The target is a bacterial hemerythrin-like domain-containing protein.

Target sequence: MALESELTALTNALRKLHLALIEHTRIAYERIYGLVAGPGELLQLLTQAPEFAWLHPLSELMAWVDELLDPKRDPRPQPEEAAVVRNELSRMLGITPDPAHPFAARYLPVLQDSPHAVMAHAAVREALRSLAAAMGAARSTE

Starting minibinder sequence: SKKRKNRRLKRLVKRNIKTFEDYIIEFGDYDPDVIDEFFDAAEDFLDKQNADDEVYELVKKAKKRYYR

Every structure and effect on binding described here comes from a prediction model, so each is a presumably reasonable guess rather than a measurement.

## Variant 1

With R15I and V34L, the binder is predicted to bind about as well as the starting design. Isoleucine replaces a charged side chain in the binder's first helix, and leucine adds a little bulk in its second. Neither sequence can be placed reliably on the target, so there are no contacts to compare. The start remains the working design.

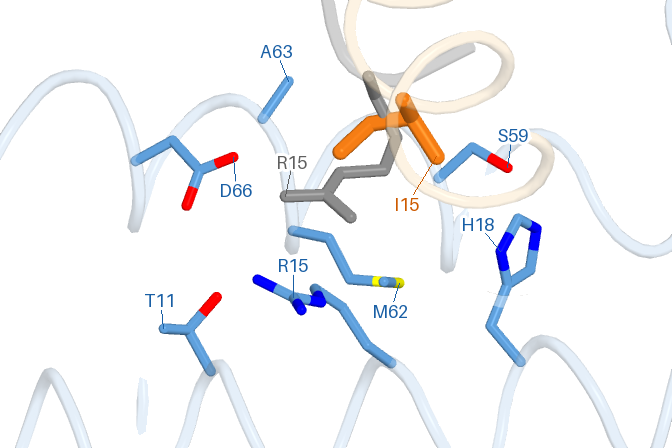
R15I near target S59, M62, A63 and D66, with the old side chain gray, the new one orange and target residues blue. These views use one predicted model apiece and draw its polar contacts as dashes; only those that persist from model to model count as bonds in the text.

## Variant 2

Y23M and E37H leave predicted binding essentially unchanged. An aromatic ring in the first helix becomes a flexible hydrophobic chain, and the second helix loses a negative charge. The binder's position is still uncertain, and neither mutation is kept.

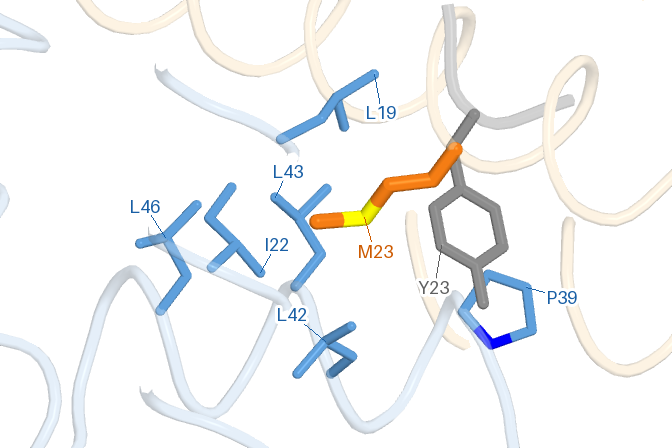
Y23M with target L19, I22, P39 and L42.

## Variant 3

R11W, R15E and D44T are predicted to weaken binding. The first helix loses two arginines in exchange for a large ring and an acid, while the second loses an acid. With no dependable placement, contacts cannot explain the decline, and the mutations are dropped.

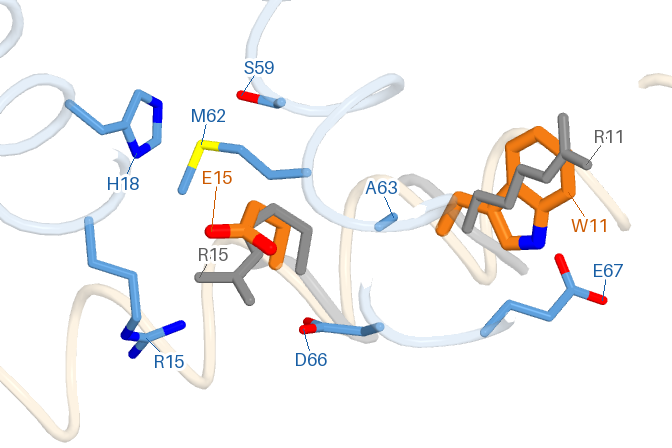
R15E and R11W near target M62, A63, D66 and E67.

## Variant 4

A binder carrying T19H and D22W is predicted to bind worse. Both mutations add rings to the first helix, but the extra surface yields no well-defined complex, and the reason for the loss is unclear. The working design stays as it is.

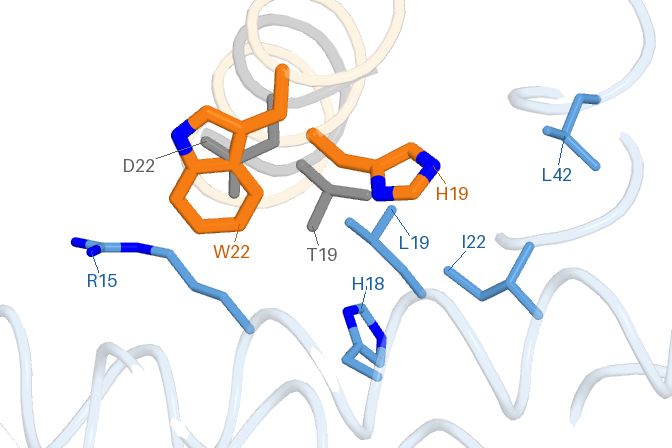
T19H and D22W beside target H18, L19, I22 and L42.

## Variant 5

Together, R11N, D29I and E37T are predicted to weaken binding. They remove a charge from each of the first two helices and from the loop between them. No reliable interface emerges to show which matters, and all are discarded.

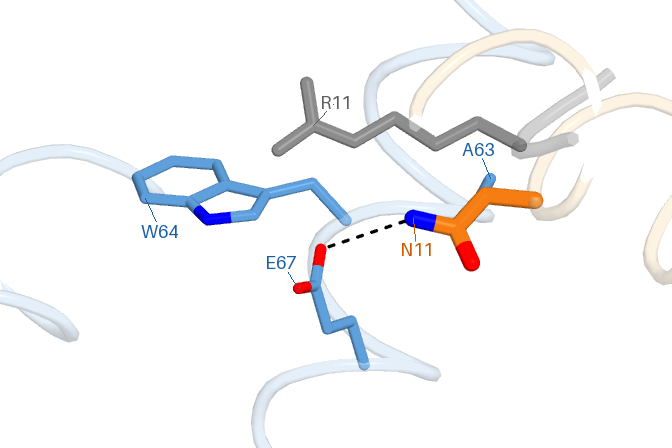
R11N with target A63, W64 and E67.

## Variant 6

R15D and D44G make little difference to predicted binding. One reverses a charge in the first helix, and the other puts glycine, usually a poor helix former, into the second. The placement remains unresolved, so we continue from the starting sequence.

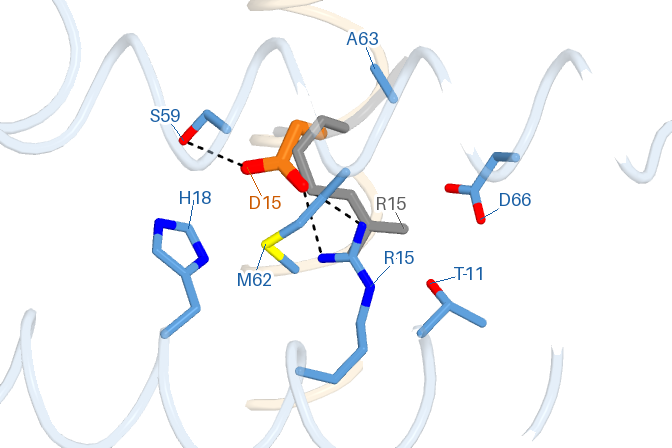
R15D near target S59, M62, A63 and D66.

## Variant 7

The variant with V34D and E37D is predicted to bind better. The binder now takes up a credible position, with its D34 resting against target P39 and its D37 against target G40.

These target residues lie at the start of a helix, where backbone NH groups lack their usual hydrogen-bond partners. Short acidic side chains often suit such places, which may explain the gain, although the contacts seen here are simple packing. Both mutations enter the working design.

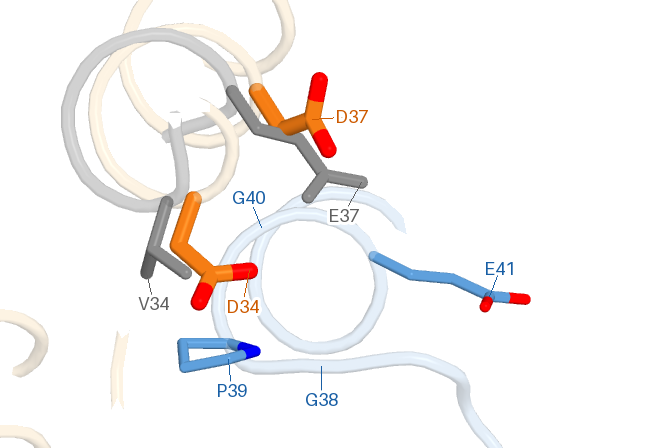
V34D and E37D beside target G38, P39, G40 and E41.

## Variant 8

Predicted binding holds roughly steady with R11Q and F45Y. Binder R11 lies against target A63 and E67 and forms a salt bridge with E67, whereas glutamine keeps only the packing with E67. Binder F45 grazes target Q48, and tyrosine makes no lasting contact.

Elsewhere, binder Y23 gains a hydrogen bond to target R26. That may offset the lost salt bridge, or the bridge may contribute little. Neither mutation is carried forward.

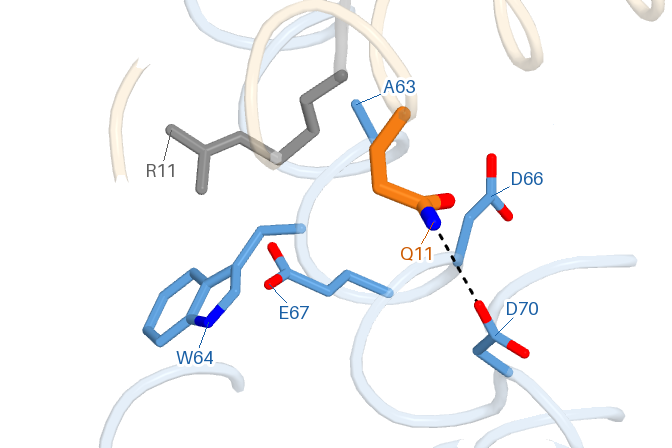
R11Q with target A63, W64 and E67.

## Variant 9

R8H, L12P and F45V are predicted to weaken binding sharply. In the working design, binder R8 forms a salt bridge with target E60, binder L12 leans on target S59, and binder F45 brushes target Q48. The variant no longer has a reliable position at all.

Histidine is shorter than arginine and mostly uncharged, while proline lacks the backbone NH that a helix needs. Either could undermine the first helix's hold, though the effects cannot be separated. The set is rejected.

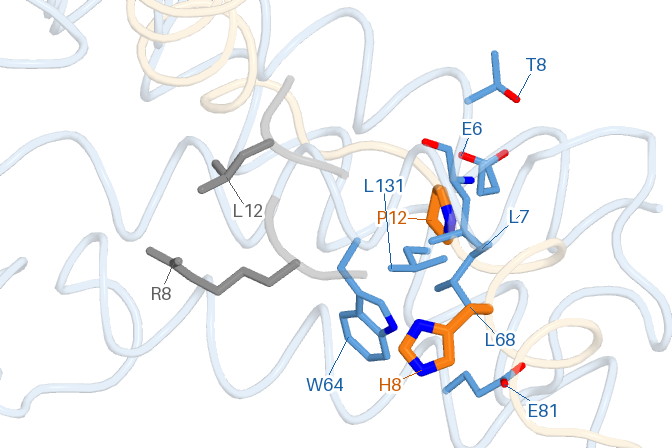
R8H and L12P, with the variant laid onto the earlier design's pose and target E6, L7, T8 and W64 drawn.

## Variant 10

With R15M and Y23Q, the binder is predicted to bind much better. Methionine keeps the arginine's packing against target M62 and A63 but gives up its salt bridge to target D66. Glutamine keeps the tyrosine's contact with target L19 and loses those with P39 and L42.

Nearby, binder D37 trades packing against target G40 for a hydrogen bond to its backbone, and binder F38 reaches target P39. Binder A41 leaves target Q44, and binder K18 approaches the like-charged target R15.

Methionine plausibly suits the nonpolar M62 and A63 surface, and a smaller residue at binder position 23 may let the helices settle differently. Hydrophobicity at position 15 is evidently not sufficient, since R15I with V34L brings no predicted gain to the starting sequence. R15M and Y23Q join the working design as a pair.

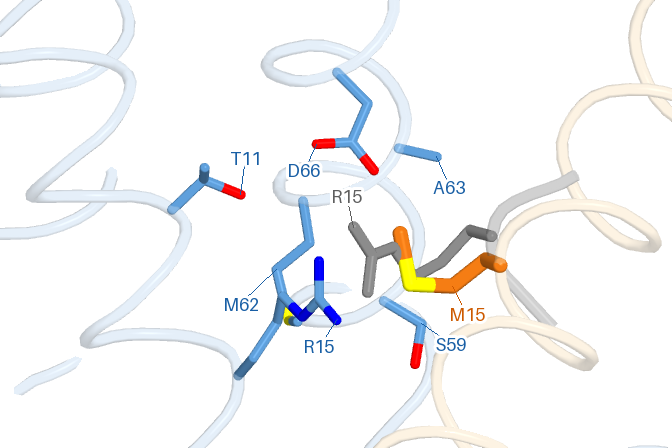
R15M against target S59, M62, A63 and D66.

## Variant 11

V13L, Q23M and L58F together are predicted to bind much worse. Methionine at binder position 23 keeps the contact with target L19 and adds target L42, but binder D37 loses its hydrogen bond to the target G40 backbone.

Binder positions 13 and 58 make no persistent target contact before or after. Larger side chains there might disturb the binder's own packing, and the added hydrophobic contact does not rescue the combination. None is kept.

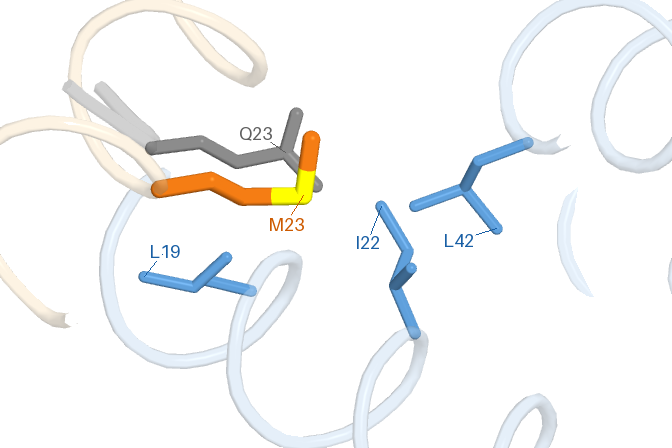
Q23M with target L19, I22 and L42.

## Variant 12

A large drop in predicted binding follows R8K and F20W. Lysine sits more closely against target E60 than the arginine does, and tryptophan contacts target P39 just as phenylalanine does.

Other contacts rearrange. Binder L12 gains target T47 and H56, and binder M15 gains target S59. Meanwhile binder D22 leaves target L19, binder A41 leaves target L43, and binder K48 loses its hydrogen bond to target Q48. The larger ring may push the binder into a poorer fit, but the lysine could also contribute. Both are dropped.

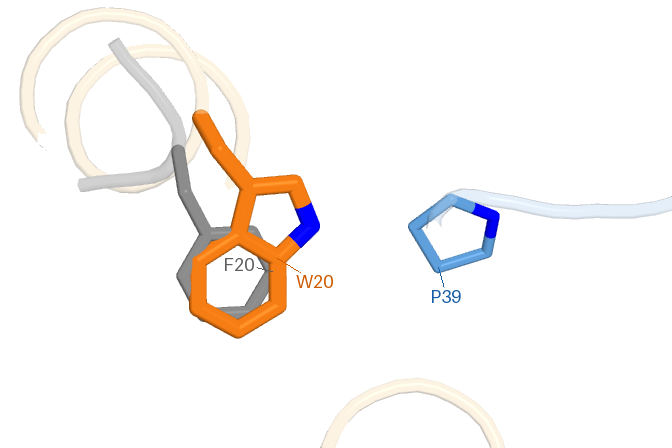
F20W beside target P39.

## Variant 13

The alanine mutations L12A and D37A are predicted to weaken binding greatly. Binder L12 has only a glancing contact with target E60, while binder D37 hydrogen-bonds to the target G40 backbone. After mutation, the binder cannot be placed with confidence.

Alanine cannot make that hydrogen bond, which fits the idea that an acid helps anchor the binder at this helix end. Shortening L12 may matter too. The working design keeps both residues.

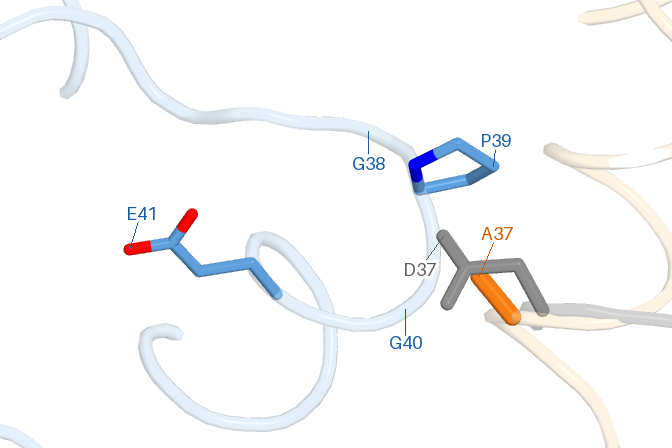
D37A, with the variant laid onto the earlier design's pose, near target G38, P39, G40 and E41.

## Variant 14

F20I, F38G and K48R are predicted to strengthen binding substantially. Binder F20 contacts only target P39, whereas isoleucine reaches P39, L42 and L43. Binder F38 lies against target P39 and L43, while glycine just skims G40 and L43. At binder position 48, a hydrogen bond to target Q48 gives way to a light touch.

The binder also shifts. Its R8 and R11 settle against target E60, and R11 meets target W64. Binder N16, D22 and D34 lose their packing with target L43, L19 and P39, respectively.

One reading is that removing two rings lets the binder seat more snugly, with the branched isoleucine fitting the hydrophobic patch. No mutation can be credited alone, and all three are carried forward.

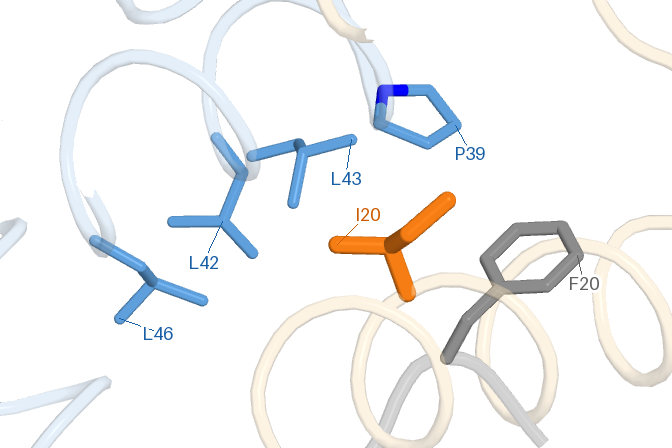
F20I with target P39, L42, L43 and L46.

## Variant 15

With T19A and I20F, predicted binding is about the same. Binder T19 rests on target L46, while alanine only brushes H18, L19, I22 and L46. The restored phenylalanine keeps target P39 and L43 but loses L42.

Binder D22, Q23 and F27 gain contacts with target L19, L42 and V36, respectively. Binder N16 loses its hydrogen bond to target T47, and binder I17 leaves target L43. These exchanges may balance, and they suggest that isoleucine is not essential at position 20, at least beside a smaller neighbor. The working design is unchanged.

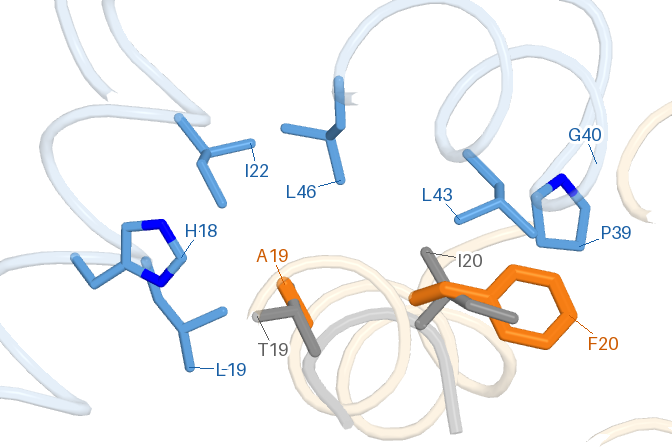
I20F and T19A near target L19, I22, P39, L43 and L46.

## Variant 16

K18R and F45Y have no clear effect on predicted binding. Like lysine, arginine at binder position 18 forms a salt bridge with target D66 while sitting near the positive target R15, which it now also touches. Tyrosine keeps the phenylalanine's contacts with target T47 and Q48, and binder F27 leaves target P39.

Both mutations largely preserve the existing chemistry, which probably explains the tie. Neither is adopted.

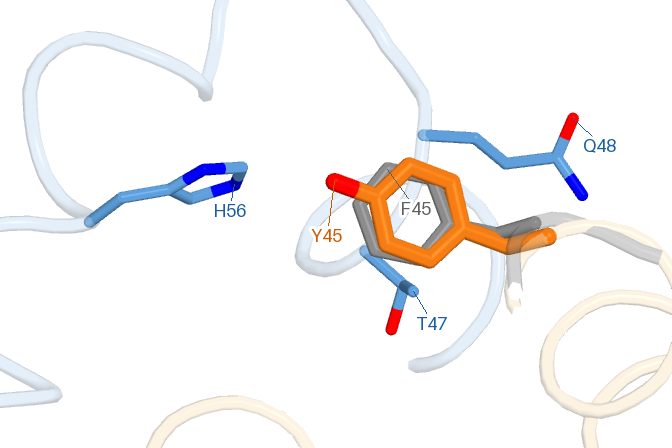
F45Y with target T47, Q48 and H56.

## Variant 17

The binder with L9I and K18R is predicted to bind worse. Arginine again keeps the salt bridge to target D66 and stays near target R15. Binder position 9 has no stable target contact with either side chain, and binder R48 gains a hydrogen bond to target Q48.

These contacts do not explain the loss. Since K18R is tolerated alongside F45Y, suspicion falls on L9I, whose branching near the backbone suits a helix less well. Both are set aside.

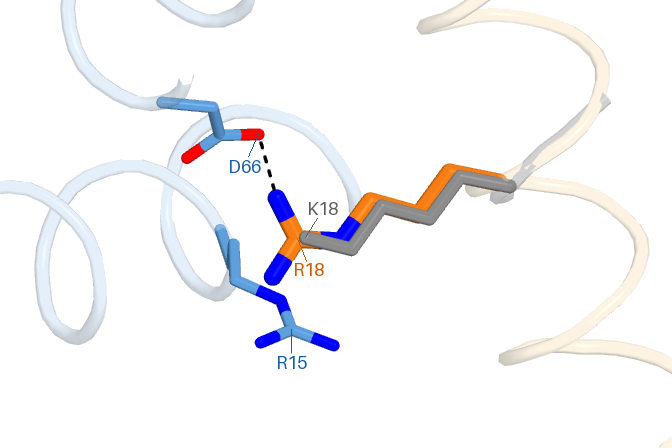
K18R with target R15 and D66.

## Variant 18

R8K and G38F are predicted to weaken binding markedly. Lysine retains the arginine's packing and salt bridge with target E60. Phenylalanine presses against target P39 and L43, where glycine only skims G40 and L43.

Binder T19 gains a hydrogen bond to target H18 and packing with H18 and L19. However, binder R11 loses its packing with target E60 and E67, and binder N16 loses its hydrogen bond to the target L46 backbone. The ring may act as a wedge that displaces the first helix. Yet R8K appears in both this variant and variant 12, so it remains a suspect. Neither mutation is kept.

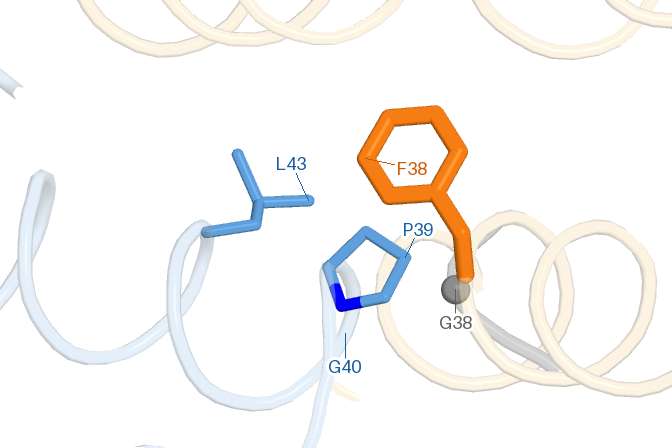
G38F near target P39, G40 and L43, with the old binder laid onto the new pose.

## The resulting design

The best design overall is variant 14, which carries R15M, F20I, Y23Q, V34D, E37D, F38G and K48R. It is predicted to bind far better than the start, with a confidently modelled interface.

Final sequence: SKKRKNRRLKRLVKMNIKTIEDQIIEFGDYDPDDIDDGFDAAEDFLDRQNADDEVYELVKKAKKRYYR

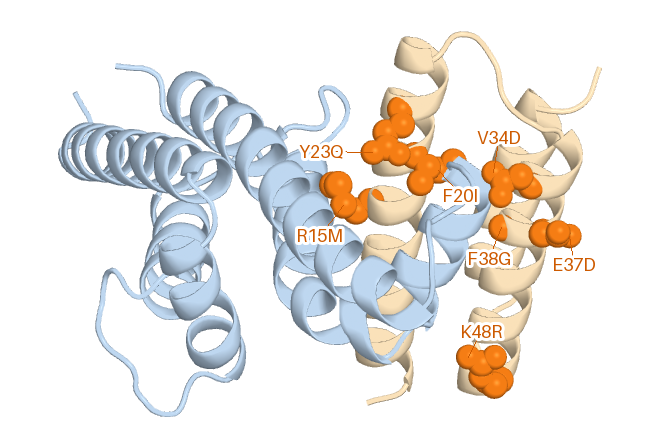
The whole final complex, with the target pale blue, the binder pale orange and side chains that differ from the start as orange spheres.

## What the target wants

The predictions favor hydrophobic coverage of target P39, L42, L43 and L46. Binder I17, T19, I20, I24, F27, I35 and F39 supply it, with phenylalanine also tolerated at position 20 alongside T19A. Binder N16 adds hydrogen bonds to target T47 and the L46 backbone, while binder A41 and F45 cover target Q44, T47 and Q48.

At the start of that target helix, the predictions favor short acids at binder positions 34 and 37. In the final model, it is D34 that hydrogen-bonds to the backbone of target G40 and E41.

Along the target helix spanning H56 to E67, the favored pattern is nonpolar side chains flanked by positive ones. Binder L12 meets target H56, and binder M15 covers target S59, M62 and A63. Binder R8, R11 and K18 pair with target E60, E67 and D66, respectively.

The predictions argue against proline or alanine at binder position 12, replacing R8, removing the acid at 37, tryptophan at 20, and restoring the ring at 38. Changes to L9, V13 and L58, away from the interface, also accompany predicted losses. Each warning rests on combined mutations, but together they favor preserving the binder's helices and overall fit over adding bulk for one more contact.